The target is the CheW protein from an unclassified Alcanivorax.

Target sequence: MEANQLICTFSVAEKHYGVVVDHVQEVLANHQITDIPLAPPGVLGLMNIRGRIVPAIALRKVLRLPGENEDDNTINIIINHGGEQVGLMVDRIGDIVSVLPEEIEPPPETLKGAPRKFMRGVFPVQGTLYLLLDLDTLLADELCSRSASRAAHSLLQ

Starting binder sequence: QKKKKKYRRRMLKQFQRIARKFGLYYSNWEELLAAFDKFMANSPDEMPPPDDPRDRFRALLNQ

Predicted structure:
């Protein structure tokens, strides 16, 4: 029997997502985010977390989801990536779930364009489908550099 | 004082690294410092408390 994947679940715009727990460092509620000039569209701003500067990623914008973030009820999932921390801004944090690797299927064909390329797969939990984020693709140097800024702009269209 | 100046210097180094990594390109030093000063003005002045990794994981599970 292969080992299960532990997945931290969350929602954005009433849609269900997950990230592999191994990348999650902590979850913060209502932490101050500073709007910074010249930030690419996918970056809301920067946070100071106990002396570390952590960018807040606008998942709603990156995933082309409707609505706007709520100022007085922010949740950031702090992820380690390449020796740096980033915050994934979400609407609600869910449970940590255990998923068999074989239950993770490829992203559905009806999921087109930019959102699809950031998904590693889809998996069910109690009859609800969750989209597993591909953090490496989401946070690739191309997305976080001047070239990735052009790609992020395309994704937010 | 000396501790605040040392903290500001460490934060500035981080800010420059993060700016390069996440596409925050400034035309000159004055623009970079203005953005950094805006960030620091919104940040707590105090040094961070020591981390406890066990509390981080527990907080994840309970929120």
């Amino acid at each position: 029997m292969e080992a299960n994947q532990l997945i931290c679940t969350f929602s954005v715009a009433e849609k269900h997502y997950g990230v592999v727990v191994d990348h999650v460092q902590e979850v913060l509620a209502n932490h101050q985010i500073t709007d910074i000039p010249l930030a690419p569209p996918g970056v809301l701003g920067l946070m100071n977390i106990r002396g570390r500067i952590v960018p807040a990623i606008a998942l709603r914008k990156v995933l082309r989801l409707p609505g706007e973030n709520e100022d007085d009820n922010t949740i950031n999932i702090i992820i380690n990536h390449g020796g740096e921390q980033v915050g994934l801004m979400v609407d609600r944090i869910g449970d940590i779930v255990s998923v068999l690797p074989e239950e993770i299927e490829p992203p559905p064909e009806t999921l087109k364009g930019a959102p699809r390329k950031f998904m590693r797969g889809v998996f069910p939990v109690q009859g609800t489908l969750y989209l597993l984020l591909d953090l490496d693709t989401l946070l690739a140097d191309e997305l976080c550099s001047r070239s990735a800024s052009r790609a992020a702009h395309s994704l937010l269209q | 004082q000396k501790k605040k100046k040392k903290y500001r210097r460490r934060m500035l180094k981080q800010f420059q690294r993060i700016a390069r990594k996440f596409g925050l390109y400034y035309s000159n030093w004055e623009e970079l410092l203005a953005a950094f000063d805006k960030f620091m003005a919104n940040s707590p002045d105090e040094m961070p408390p020591p981390d406890d990794p066990r509390d981080r994981f527990r907080a994840l599970l309970n929120q």

All structures and binding effects described here are predicted by computation, not measured in experiments.

## Trial 1

What does F39Y+P48N do to the starting binder?

The pair is predicted to weaken binding. In the binder's second helix, F39 rests against target T34, L46, M47, N48 and I53. Tyrosine reaches target I36 but loses M47 and N48, while the binder's new loop asparagine meets target R50. The binder shifts, and its K38 and N42 lose hydrogen bonds to target D35 and T34. The added hydroxyl may suit this largely nonpolar patch poorly, though either replacement could be responsible. Neither is kept.

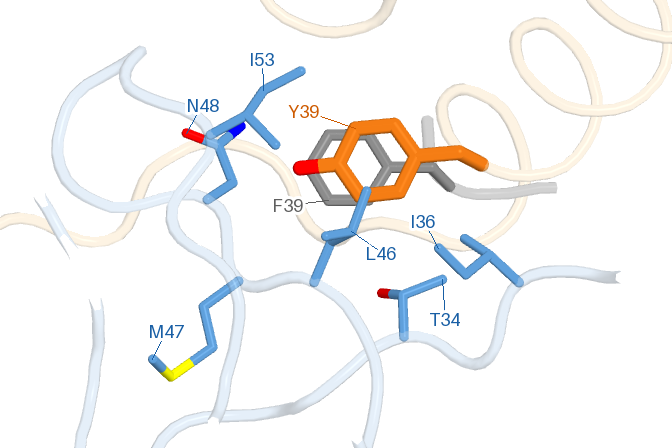
F39Y beside target T34, I36, L46, M47, N48 and I53, with the old side chain gray, the new one orange and target residues blue. Here and below, any dashes link polar atoms that lie close in one sampled model; the text follows the consensus of the predictions, so the two can differ.

## Trial 2

Does removing a loop charge with D52N matter?

Computed binding stays about the same. Neither aspartate nor asparagine holds a steady contact with the target. Elsewhere, binder F57 gains contact with target V24, and binder L24 leaves target A39. The starting binder remains the best design so far.

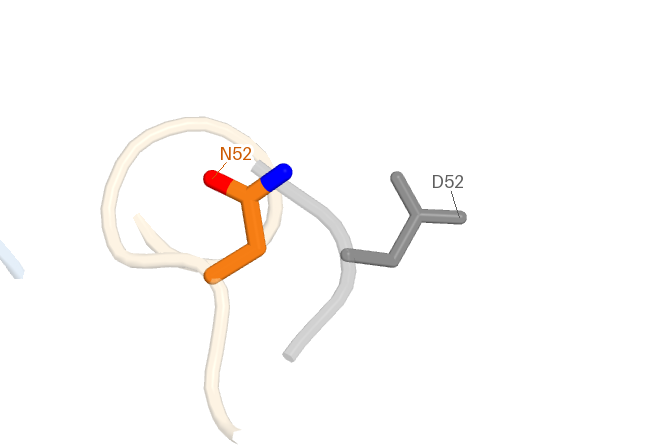
D52N, with the old binder overlaid on the new pose and no target residue near enough to draw.

## Trial 3

How does the binder fare with K13R+P44A?

Predicted binding is essentially unchanged. The pose moves, but binder positions 13, in the first helix, and 44, in a loop, have no lasting target contact before or after. The pair is set aside.

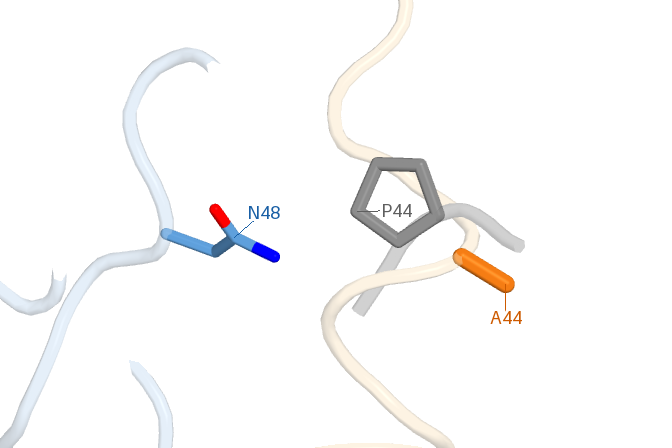
P44A shown with target N48.

## Trial 4

What follows from Y7E+P48F+L61N?

Computed binding goes down, and the replacements are dropped. Y7, in the binder's first helix, forms a hydrogen bond to target N48 that the shorter glutamate does not maintain. The new loop phenylalanine only grazes that same asparagine, and binder position 61 has no steady contact in either form. The lost bond is a plausible cause, but Y7E is not tested alone.

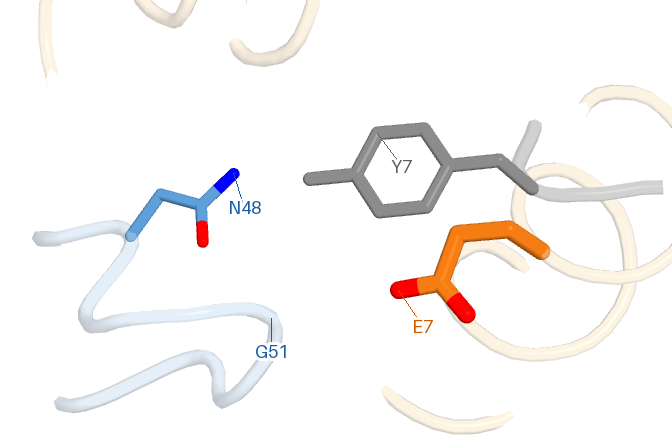
Y7E shown with target N48 and G51.

## Trial 5

What happens when E46D shortens an acidic loop residue?

There is little change in predicted binding. The charge is preserved, and although the binder shifts, neither side chain engages the target steadily. The starting sequence still stands.

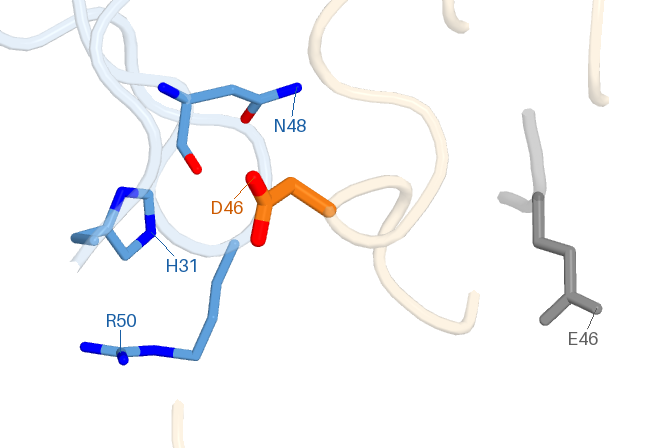
E46D with target H31, N48 and R50, the old binder overlaid on the new pose.

## Trial 6

Which way does F22Y+L24E+R56K take the design?

This combination is predicted to weaken binding. Binder F22, in the first helix, lies against target P55 and V86, whereas tyrosine retains only P55. In the following loop, glutamate gives up the leucine's contact with target A39 and merely brushes L38 and R146. Binder K56, in the third helix, sits near the similarly charged target R50. Both added polarity at nonpolar contacts and charge repulsion could contribute. All three replacements are discarded.

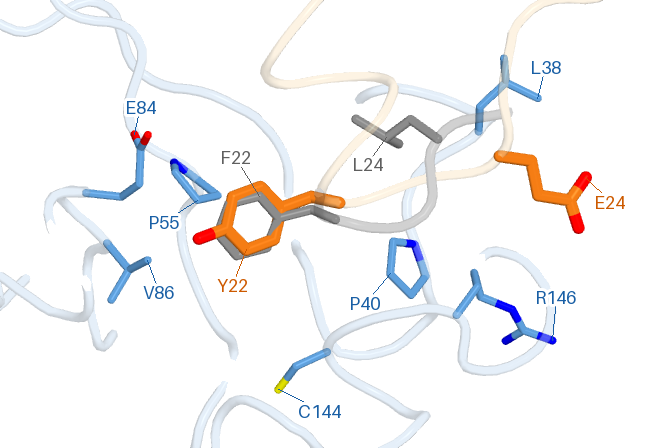
F22Y+L24E with target L38, P40, P55, E84, V86, C144 and R146.

## Trial 7

What comes of the two loop replacements Y26F+M47Q?

Computed binding goes up. Binder Y26 forms a hydrogen bond to the backbone of target P37; phenylalanine, lacking the hydroxyl, settles against the nonpolar target I36 instead. Binder Q47 lightly touches target R50, where methionine has no steady partner. As the pose shifts, binder Q14, L24 and F57 gain contacts with target R52, L46 and V24, respectively. Improved nonpolar packing may explain the gain, though neither replacement can be credited alone. Both enter the best design so far.

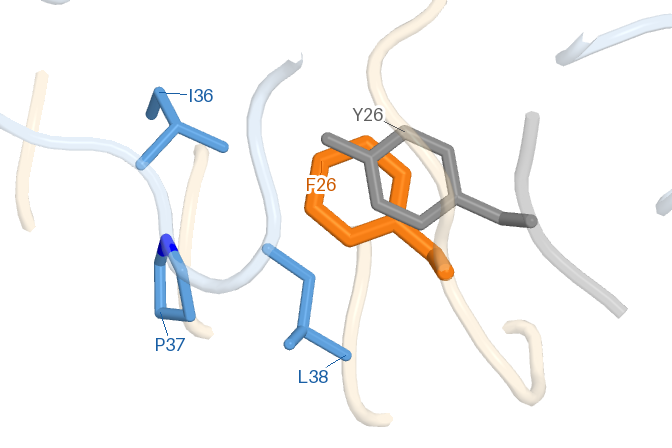
Y26F beside target I36, P37 and L38.

## Trial 8

Does exchanging two leucines through L24I+L61F make a difference?

Predicted binding holds roughly level. At binder position 24, isoleucine keeps target I36 and A39 and trades L46 for L38. In the third helix, either residue at position 61 meets target I96. The nonpolar character of both sites is preserved, which may be why they tolerate the exchange despite some contacts lost elsewhere. The pair is not adopted.

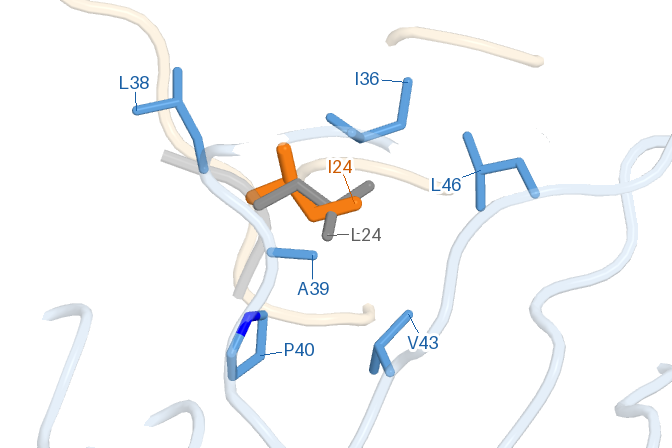
L24I among target I36, L38, A39, P40, V43 and L46.

## Trial 9

What is the effect of K21R+Y25G+E46D?

Together they are predicted to strengthen binding. In the binder's first helix, arginine preserves the lysine's packing and salt bridge with target E84 and adds a hydrogen bond to the backbone of target L139. Its broad charged tip can serve several partners at once. In the loops, binder G25 gives up the tyrosine's contact with target S154 and skims L38, while binder D46 loses a faint contact with target R50.

The added bond is a reasonable explanation, but glycine's flexibility could also matter. All three replacements are carried forward.

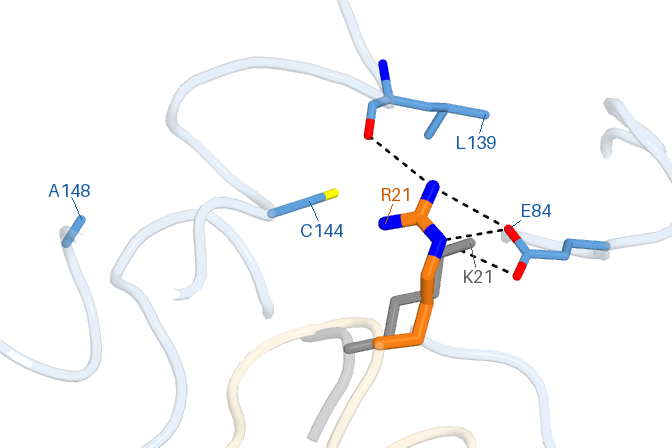
K21R with target E84, L139, C144 and A148.

## Trial 10

How does the first helix respond to M11Q?

Computed binding falls. Binder M11 lies against target G51 and I53. Glutamine swaps that packing for a hydrogen bond to the G51 backbone, and the bond between binder Y7 and target N48 disappears too. The new polar contact apparently does not repay these losses, so methionine stays.

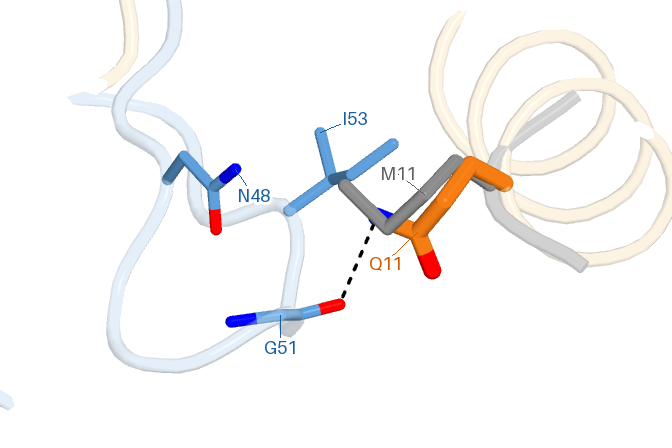
M11Q beside target N48, G51 and I53.

## Trial 11

Where does R10H+E31R+P49Q lead?

It is predicted to weaken binding and is not retained. Binder R10, in the first helix, donates a hydrogen bond to the backbone of target G51, which the shorter histidine hardly reaches. Binder R31 loses the glutamate's slight contact with target L38, and binder Q49 just grazes target R50. The missing bond may matter, although the other replacements and a shifted pose leave the cause open.

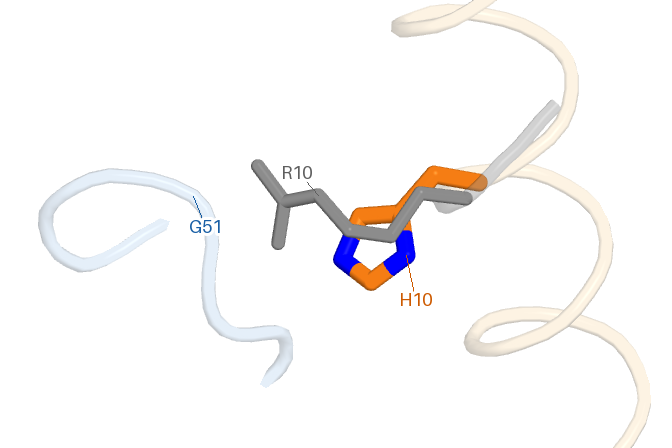
R10H shown with target G51.

## Trial 12

What does the combination F15K+R21A+F57W bring?

Computed binding drops sharply, and the binder can no longer be placed reliably. In the best design so far, F15 covers target L46 and I53, binder R21 bonds to target E84 and L139, and binder F57 meets target C8, V24, V27 and I96. Lysine would bring charge to a nonpolar patch, alanine cannot make the arginine's bonds, and tryptophan needs more room. Any of these might contribute, and none is kept.

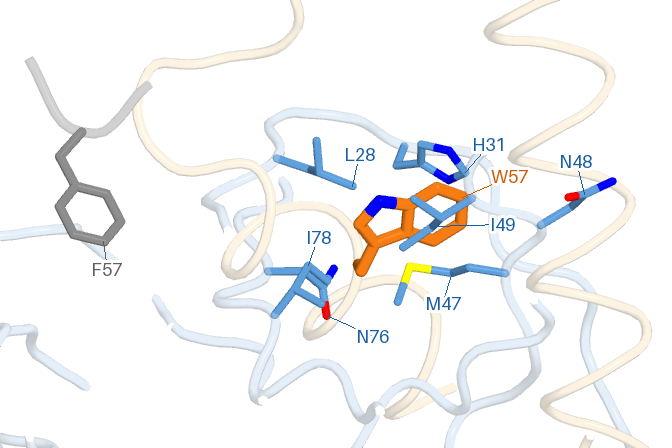
F57W overlaid on the earlier design's pose, with target L28, H31, M47, N48, I49, N76 and I78.

## Trial 13

How does F39E+P50F+F57H compare with the best design so far?

It is predicted to weaken binding greatly, leaving no dependable pose from which to read new contacts. Glutamate puts a charge in place of the ring that covers the patch around target L46 and I53. Histidine makes binder position 57 more polar, though its earlier partners are nonpolar, and binder P50 has no steady contact to lose. Lost hydrophobic packing is a likely but unproven cause. The set is rejected.

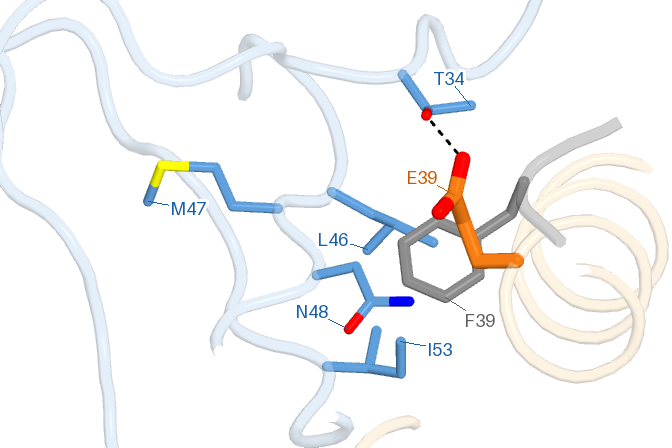
F39E with target T34, L46, M47, N48 and I53.

## Trial 14

Does S27K+D45G+L61A alter the prediction?

Computed binding hardly moves. Binder S27 and D45 are loop residues without steady target partners, and of their replacements only lysine makes even a glancing contact, with target S154. Alanine removes the contact between binder L61 and target I93, suggesting that it contributes little. The best design so far is unchanged.

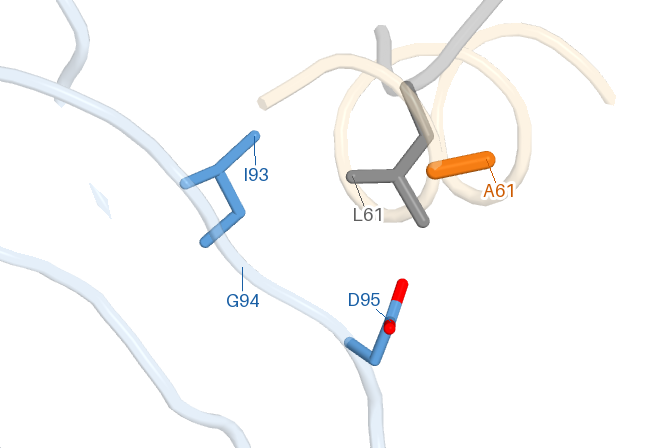
L61A beside target I93, G94 and D95.

## Trial 15

What happens when L24F puts a ring in the loop after the first helix?

This single replacement is predicted to strengthen binding. Phenylalanine keeps the leucine's contacts with target I36, A39 and L46 and extends to P40. The pose adjusts: binder F15 gains target I36, binder F26 moves from target I36 to L38, and the backbones of binder G25 and target L38 form a hydrogen bond. The larger ring seems to fill this nonpolar surface better and help seat the loop. F24 joins the best design so far.

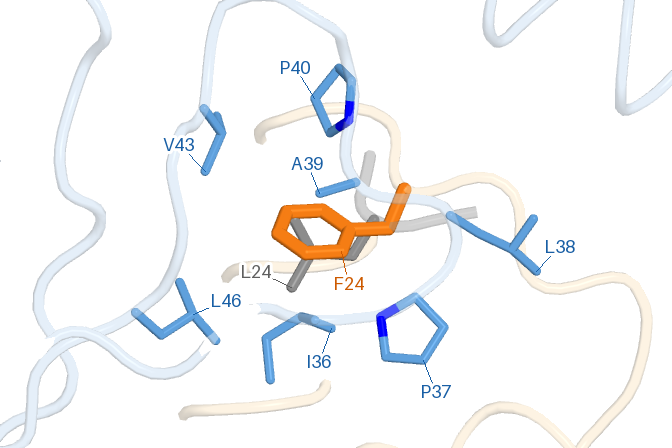
L24F among target I36, P37, L38, A39, P40, V43 and L46.

## Trial 16

What results from F22N+F39A+S43E?

Computed binding goes down steeply, and no trustworthy pose emerges. Beforehand, binder F22 covers target P55 and V86, binder F39 spans target T34, I36, L46, M47, N48 and I53, and binder S43 touches target N48. Asparagine and alanine offer far less nonpolar surface than the rings they replace, which probably matters, though the new glutamate may add to the loss. None is carried forward.

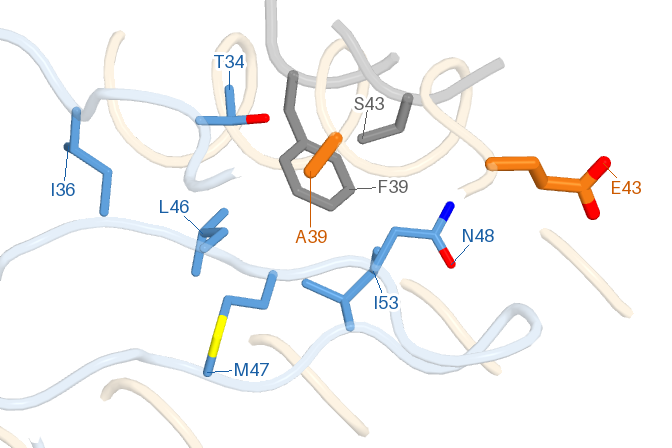
F39A+S43E with target T34, I36, L46, M47, N48 and I53.

## Trial 17

How does G23R+E31D+P48L turn out?

Predicted binding is about the same. Binder G23 only skims target P40 and S149, whereas arginine lies along D141, S149 and H153, with a salt bridge to D141 and a backbone hydrogen bond to S149. Binder L48 also gains target H31. Meanwhile, binder D31 loses a faint contact with target L38, and binder S43 leaves target N48. The contacts do not explain why so much added interaction brings no gain. The replacements are left out.

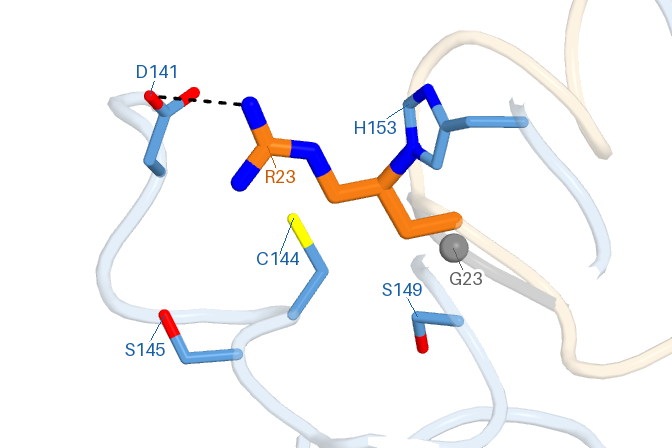
G23R with target D141, C144, S145, S149 and H153.

## Trial 18

What does exchanging two rings for aliphatic side chains with F15M+F24V do?

Computed binding goes down. Binder M15 keeps target L46 and I53 but loses I36. Binder V24 meets only target L38, in place of I36, A39, P40 and L46. The pose shifts, and binder F22, F26 and F39 also lose contacts. Size and shape appear to matter as well as nonpolar character, though the two effects cannot be separated. Both phenylalanines stay.

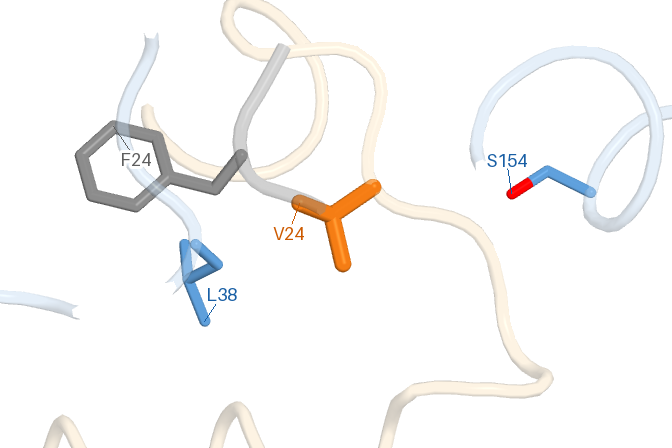
F24V with target L38 and S154, the old binder overlaid on the new pose.

## What the predictions favor

The best design overall comes from trial 15. It carries K21R+L24F+Y25G+Y26F+E46D+M47Q and is predicted to bind far more strongly than the starting binder, with a confidently modelled interface.

Final binder sequence: QKKKKKYRRRMLKQFQRIARRFGFGFSNWEELLAAFDKFMANSPDDQPPPDDPRDRFRALLNQ

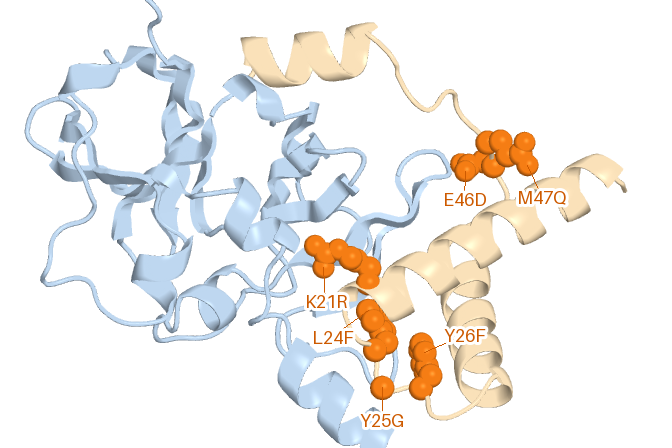
The whole final complex, with the target pale blue, the binder pale orange and side chains that differ from the start as orange spheres.

The predictions favor large nonpolar side chains over the target surface formed by I36, L38, A39, P40, L46, I53, P55 and V86. Binder M11, F15, F22, F24, F26 and F39 supply that cover. The clearest evidence comes from single replacements, which favor phenylalanine over leucine at position 24 and methionine over glutamine at position 11. Support for the other rings comes from combined replacements and is less direct.

Around this core, the favored design places polar groups within reach of specific partners. Binder Y7 bonds to target N48, binder Q14 to the backbone of target G51 and I53, binder K38 to target D35, and binder R21 to target E84 and the L139 backbone. A glycine at binder position 25 pairs its backbone with that of target L38.

The predictions give little reason to alter binder positions that lack steady contacts, such as 13, 44 and 52, and extra contacts from position 23 bring no clear benefit in the combination tried. They argue against shortening the hydrogen-bonding side chains at binder positions 7 and 10, although those changes also come in combinations. Above all, they favor keeping small, polar or charged replacements out of the nonpolar core at binder positions 11, 15, 22, 24 and 39.